The target is the gamma-glutamylcyclotransferase family protein ytfP.

Target sequence: MRIFVYGSLRTKQGNSHWMTNALLLGEYSIDNYQLYSLGHYPGAVPGNGTVHGEVYRIDNATLAELDALRTRGGEYARQLIQTPYGSAWMYVYQRPVEGLTLIESGNWLDRDQY

Starting antibody Fv, numbered sequentially along each chain: VH: QVQLQESGPGLVKPSETLSLTCTVSGFSVSKAELHWVRQAPGKGLEWLGVIYILGGTEYNTPFTSRLTISVDTSKNQFSLKLSSVTAADTAVYYCARRQLDAFDHWGQGTLVTVSS VL: EIVLTQSPDFQSVTPKEKVTITCRASQSVYNILHWYQQKPDQSPKLLIKHASELHSGIPSRFSGSGSGTDFTLTINSLEAEDAATYYCQQSYDTPLTFGQGTKLEIK

Modelled complex:
Amino acid sequence: MRIFVYGSLRTKQGNSHWMTNALLLGEYSIDNYQLYSLGHYPGAVPGNGTVHGEVYRIDNATLAELDALRTRGGEYARQLIQTPYGSAWMYVYQRPVEGLTLIESGNWLDRDQY
Amino acid sequence: QVQLQESGPGLVKPSETLSLTCTVSGFSVSKAELHWVRQAPGKGLEWLGVIYILGGTEYNTPFTSRLTISVDTSKNQFSLKLSSVTAADTAVYYCARRQLDAFDHWGQGTLVTVSS
Amino acid sequence: EIVLTQSPDFQSVTPKEKVTITCRASQSVYNILHWYQQKPDQSPKLLIKHASELHSGIPSRFSGSGSGTDFTLTINSLEAEDAATYYCQQSYDTPLTFGQGTKLEIK
């Protein structure tokens, strides 16, 4: 299966070690999402914007570990999206974003500019 | 027009390496996800493996030790090598492109017979 | 590995009748299930993608439905050219897998 990652799981980011057995398929920017900072990692929510990320091929064990990390307490939920590389899972942030910093570029790599 | 065409020897001896080439036109092999699928005579379809756009590969479990899929961008071709073949590897071999999750284009297939 | 089980294995049908073929997955594949037609000595041809989306150039008598584990291919008003073997195929996870096939013959 495939996953779209837009934050700390991306290449050379703080949680990229979870992706050790993954194959990078390419880059992708998804429309109709906005990116907010949660501090050490981002949250993407539906909205009028674009979120930049990467698509990986992963195994079931990796998906189960990411689910345990990301969906605990309902913070994120997986949603299937379409990419040029095929259908992919995306972790969509489920909590309110009021008071959080908007990353207007939609790119987590730009977070220090906000 | 998108086209895929398999080529290679139709007869291979047991224990040797089966080698096939898929020649592609209408798109670049470097921009597509390319698969091999086979069908033993009178049987169903069996997925063998894939080469991804960035060159990563994935093989079906029974073939991980014997199968190599590679690409030659200069010839717009990709290839399959299956080592240590037996009669069980006799099949029609198809190359196929996967687009938006589905195999939208297939080669015509080439029969490979493994026989002494 | 995700196993796809088709039913029936074989069906002999009269032209203009409605034909239904089912595919059951051993686990959810969501909507990432496709249908192919294969005539003798030919390569497979994509009919339906993502369970219900008719592929370009395919006659509207073909339709697909279902999600999760249970899927159906329907041929409304069968034509003689529809005599073929039909396969479902999942692309949710590798290894990519096919159903065992359903052969349709015309009476």

All structures and binding outcomes here come from computation, not from experiment.

## Candidate 1

The replacement VH D101E is predicted to diminish binding greatly. In CDR-H3, Asp101 forms a salt bridge with target Arg2, lies against target Gly86 and Ser87, and hydrogen-bonds to that serine's backbone and side chain. Glutamate keeps the charge, yet no reliable complex emerges, suggesting that its extra methylene carries the carboxylate out of register.

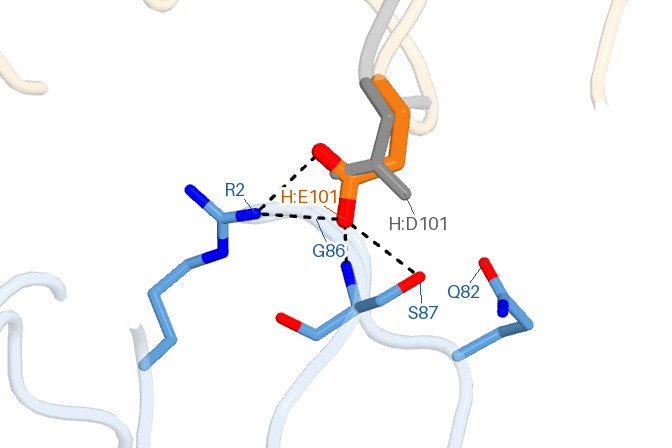
VH D101E is shown with target Arg2, Gln82, Gly86 and Ser87, with the old side chain gray, the new one orange and the target blue. Only one of the repeated predictions is pictured each time, with dashes for its possible hydrogen bonds; the text follows the consensus of the predictions, so the two can differ.

## Candidate 2

Together, VH Y52V and VL T94V are predicted to diminish binding sharply. Tyr52 in CDR-H2 covers target Leu23 and Leu25, while Thr94 in CDR-L3 touches and hydrogen-bonds to target Arg57. Valine offers neither the ring's reach nor a hydroxyl, but the candidate cannot be placed dependably on the target, and neither replacement can be blamed alone.

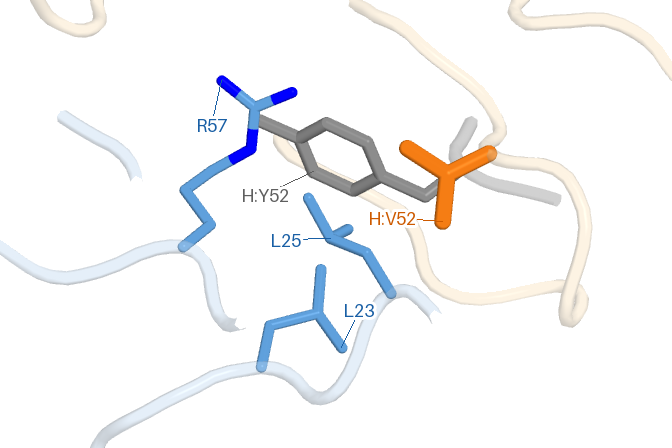
VH Y52V appears beside target Leu23, Leu25 and Arg57.

## Candidate 3

VH Y52F is predicted to diminish binding greatly. Phenylalanine still covers target Leu23 and Leu25 and also meets target Arg57. The tyrosine hydroxyl seems to matter, although the contacts do not reveal why.

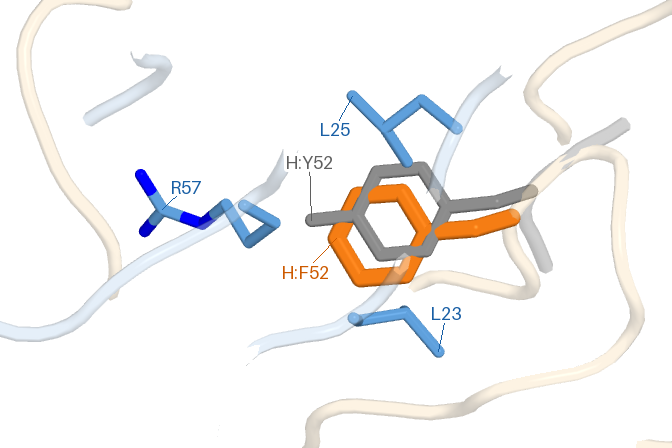
Target Leu23, Leu25 and Arg57 are drawn with VH Y52F.

## Candidate 4

In CDR-H3, VH R98L is predicted to boost binding. Arg98 holds a positive charge near target Arg2, whereas neutral leucine only grazes that residue. VH Tyr52 also gains contact with target Arg57. Relief of charge repulsion is the likely benefit, and this candidate becomes the parent sequence.

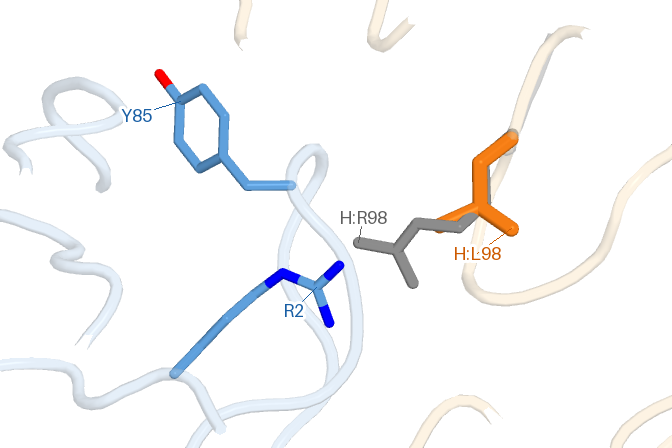
VH R98L is shown with target Arg2 and Tyr85.

## Candidate 5

VL Y30M, in CDR-L1, is predicted to diminish binding severely. Methionine rests on target Leu80 and Trp89 as tyrosine does. However, VL Tyr92 loses its hydrogen bond to target Trp89, and VH Tyr52 loses contact with target Arg57. The ring at VL position 30 may help organize the neighboring side chains.

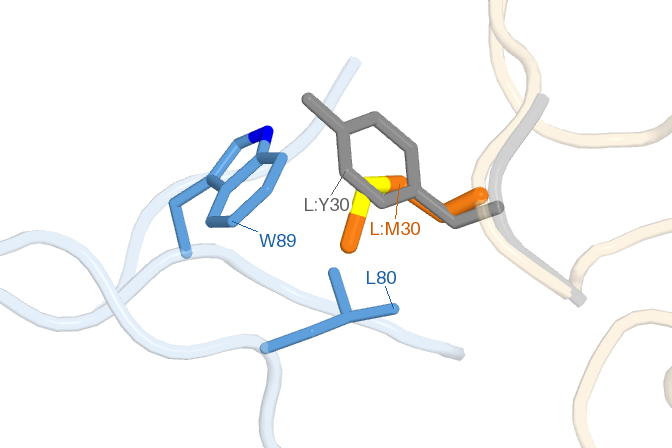
VL Y30M appears with target Leu80 and Trp89.

## Candidate 6

With VH D101Q, binding is predicted to diminish greatly. No trustworthy bound arrangement is found. Glutamine is longer than aspartate and uncharged, so it cannot supply the salt bridge to target Arg2 and probably fits poorly against target Ser87.

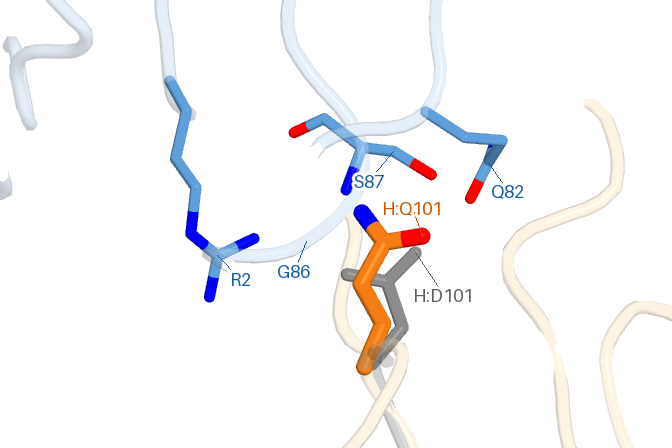
VH D101Q is overlaid on the earlier design's pose, with target Arg2, Gln82, Gly86 and Ser87.

## Candidate 7

Pairing VH L100W with VL I32V is predicted to boost binding. Leu100 in CDR-H3 merely brushes target Thr83 and Pro84. Tryptophan spreads across both, reaches target Tyr28 and Gln82, and forms a backbone-to-backbone hydrogen bond with Pro84. In CDR-L1, the smaller Val32 keeps contact with target Ser87 but gives up target Leu80.

Elsewhere, VL His50 meets target Gln82, and the backbones of VL Ser91 and Tyr92 hydrogen-bond to target Arg2. VH Tyr52 and Leu54 lose contact with target Arg57 and Leu25, respectively. The broad indole plausibly covers unused surface, though this comparison cannot separate the two replacements. Both enter the parent sequence.

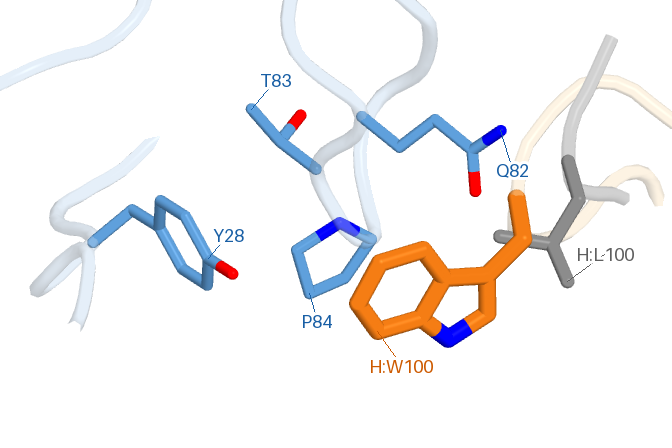
VH L100W is shown with target Tyr28, Gln82, Thr83 and Pro84.

## Candidate 8

The CDR-H2 replacements VH T57I and E58D are predicted to boost binding. Neither threonine nor isoleucine at VH position 57 makes lasting contact with the target. The shorter Asp58 keeps the salt bridge to target Arg57 but no longer packs against it.

VH Leu54 regains target Leu25. Meanwhile, VL Asp93 loses its packing against target Met1 and its salt bridge to target Arg57, and VL Thr94 loses its hydrogen bond to that arginine. These shifts do not readily explain the gain, and neither replacement earns sole credit. The parent sequence takes on both.

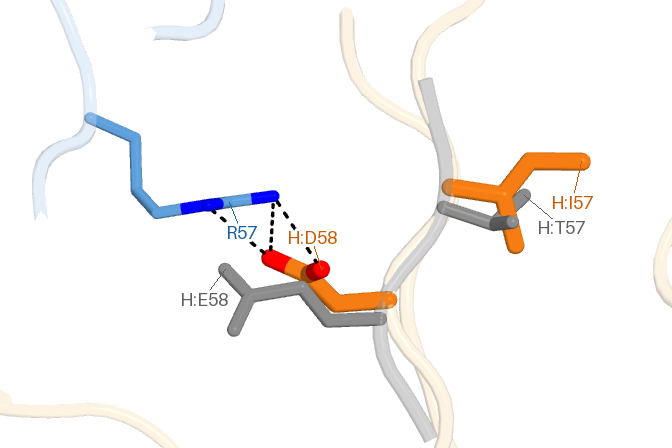
VH E58D and T57I are drawn with target Arg57.

## Candidate 9

In CDR-L3, VL Y92S is predicted to diminish binding. Tyr92 lies against target Met1 and Trp89, hydrogen-bonds to Trp89, and bonds through its backbone to target Arg2. Serine makes only glancing contact with Met1 and Arg2. A hydroxyl is apparently insufficient without a ring to provide reach and packing.

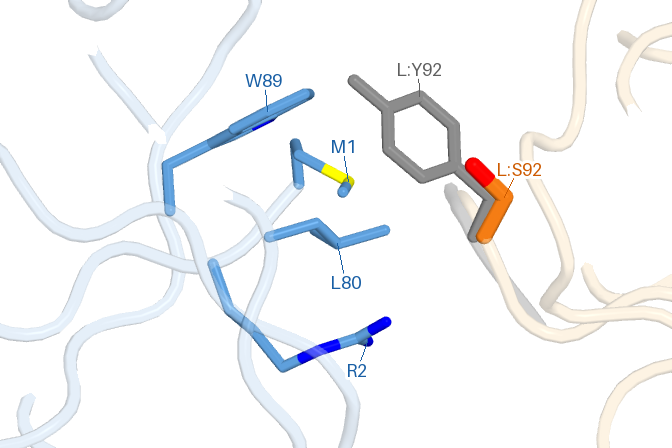
VL Y92S appears with target Met1, Arg2, Leu80 and Trp89.

## Candidate 10

Combining VL Y30M with VL H50Y is predicted to diminish binding sharply. Met30 retains contact with target Leu80 and Trp89, and Tyr50 in CDR-L2 meets target Gln82 as histidine does. VL Asp93 regains packing against target Met1, but VH Trp100 loses target Tyr28, and the hydrogen bond from VL Tyr92 to target Trp89 disappears again. Candidate 5 suggests that Y30M could account for the decline, leaving the effect of H50Y unresolved.

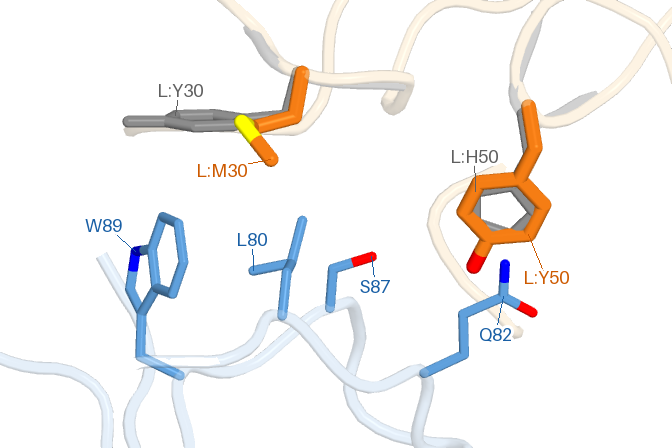
VL Y30M and H50Y are shown with target Leu80, Gln82, Ser87 and Trp89.

## Candidate 11

VH Y52M is predicted to diminish binding. Methionine preserves contact with target Leu23 and Leu25 and adds target Arg57, to which VL Thr94 again hydrogen-bonds. As with phenylalanine, the contacts leave the preference for tyrosine unexplained.

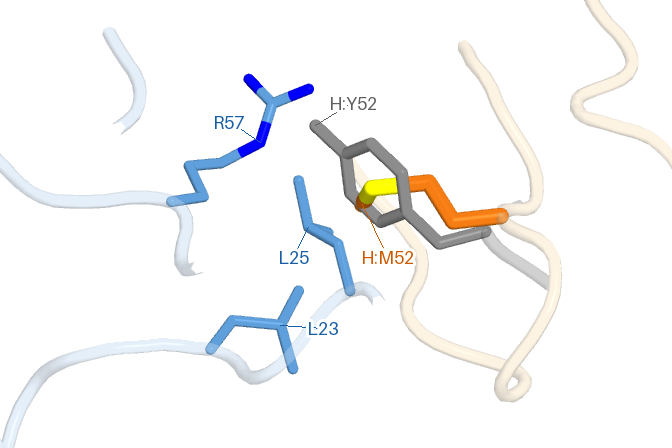
Target Leu23, Leu25 and Arg57 accompany VH Y52M.

## Candidate 12

With VL Y30L, binding is predicted to diminish. Leucine still meets target Leu80 and Trp89, but VL Tyr92 loses its hydrogen bonds to target Arg2 and Trp89. The Trp89 bond vanishes in every candidate lacking VL Tyr30, supporting the inference that the two tyrosines work together.

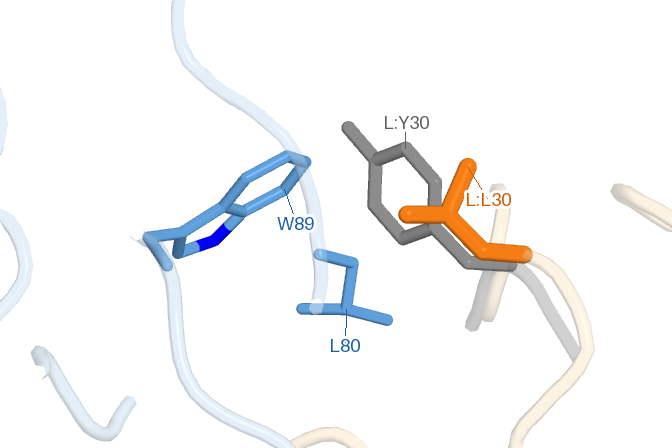
VL Y30L is drawn with target Leu80 and Trp89.

## Candidate 13

The replacement VH D101N is predicted to diminish binding greatly. Asparagine preserves the packing against target Gly86 and Ser87 and the hydrogen bonds to Ser87. The salt bridge to target Arg2 is gone, however, and VH Trp100 loses target Tyr28. Since asparagine keeps aspartate's size and glutamate keeps its charge, this site appears to require both properties.

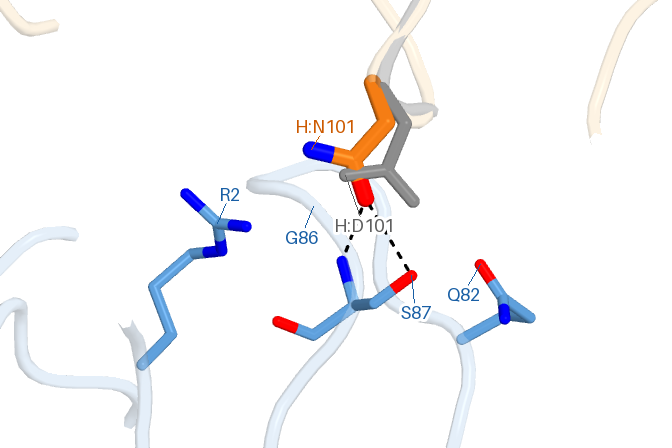
VH D101N appears with target Arg2, Gln82, Gly86 and Ser87.

## Candidate 14

VH W100H is predicted to diminish binding. The smaller ring only skims target Thr83 and Pro84, giving up target Tyr28 and Gln82 and the backbone hydrogen bond to Pro84. VL His50 also loses target Gln82, and VL Tyr92 its backbone bond to target Arg2. Because VL Val32 stays in place, this comparison points to a contribution from tryptophan itself.

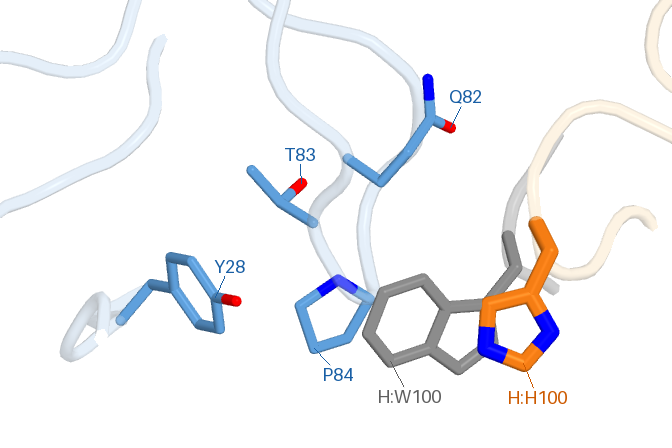
VH W100H is shown with target Tyr28, Gln82, Thr83 and Pro84.

## Candidate 15

Together, VH W100T and VL V32I are predicted to diminish binding. Ile32 rests against target Leu80 and Ser87, which valine scarcely reaches in the parent sequence. Thr100, though, makes no persistent target contact, and VL His50 and Tyr92 suffer the same losses as in candidate 14. The restored isoleucine seems unable to compensate for the missing indole.

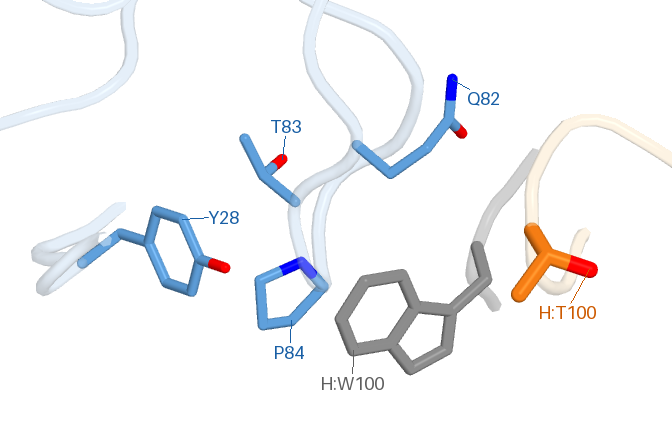
VH W100T is drawn with target Tyr28, Gln82, Thr83 and Pro84.

## The resulting design

Candidate 8 is the best overall. Its replacements, VH T57I, E58D, R98L and L100W with VL I32V, are together predicted to boost binding greatly over the starting antibody, and its interface is modelled with confidence.

Final sequence: VH: QVQLQESGPGLVKPSETLSLTCTVSGFSVSKAELHWVRQAPGKGLEWLGVIYILGGIDYNTPFTSRLTISVDTSKNQFSLKLSSVTAADTAVYYCARLQWDAFDHWGQGTLVTVSS VL: EIVLTQSPDFQSVTPKEKVTITCRASQSVYNVLHWYQQKPDQSPKLLIKHASELHSGIPSRFSGSGSGTDFTLTINSLEAEDAATYYCQQSYDTPLTFGQGTKLEIK

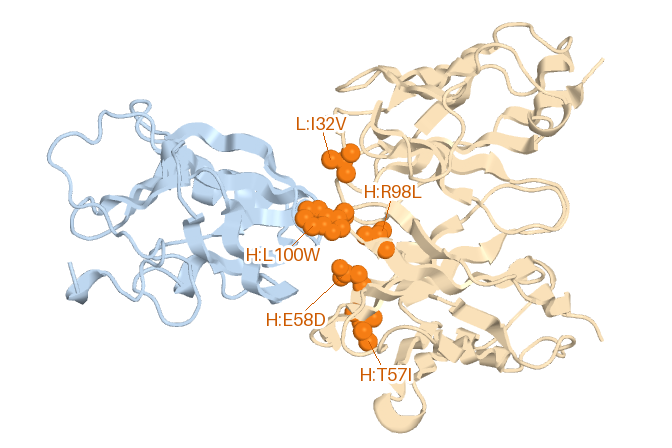
The whole final complex shows the target in pale blue, the binder in pale orange and side chains that differ from the start as orange spheres.

Against ytfP, the predictions favor a CDR-H3 with a broad aromatic side chain beside a short acid: VH Trp100 across target Tyr28 and Gln82 through Pro84, and VH Asp101 linking target Arg2 and Ser87. Nearby, they prefer neutral leucine at VH position 98. They also favor VH Tyr52 over target Leu23 and Leu25, and VL Tyr30 and Tyr92 around target Trp89. The best model keeps an acid at VH position 58 facing target Arg57, with hydrophobic VH Ile53 against target Tyr85 and VH Leu54 against target Leu24 and Leu25.

The predictions argue against placing positive charge near target Arg2, lengthening or neutralizing VH Asp101, and shrinking VH Trp100. They also discourage replacing these interface tyrosines, even with side chains that touch the same target residues.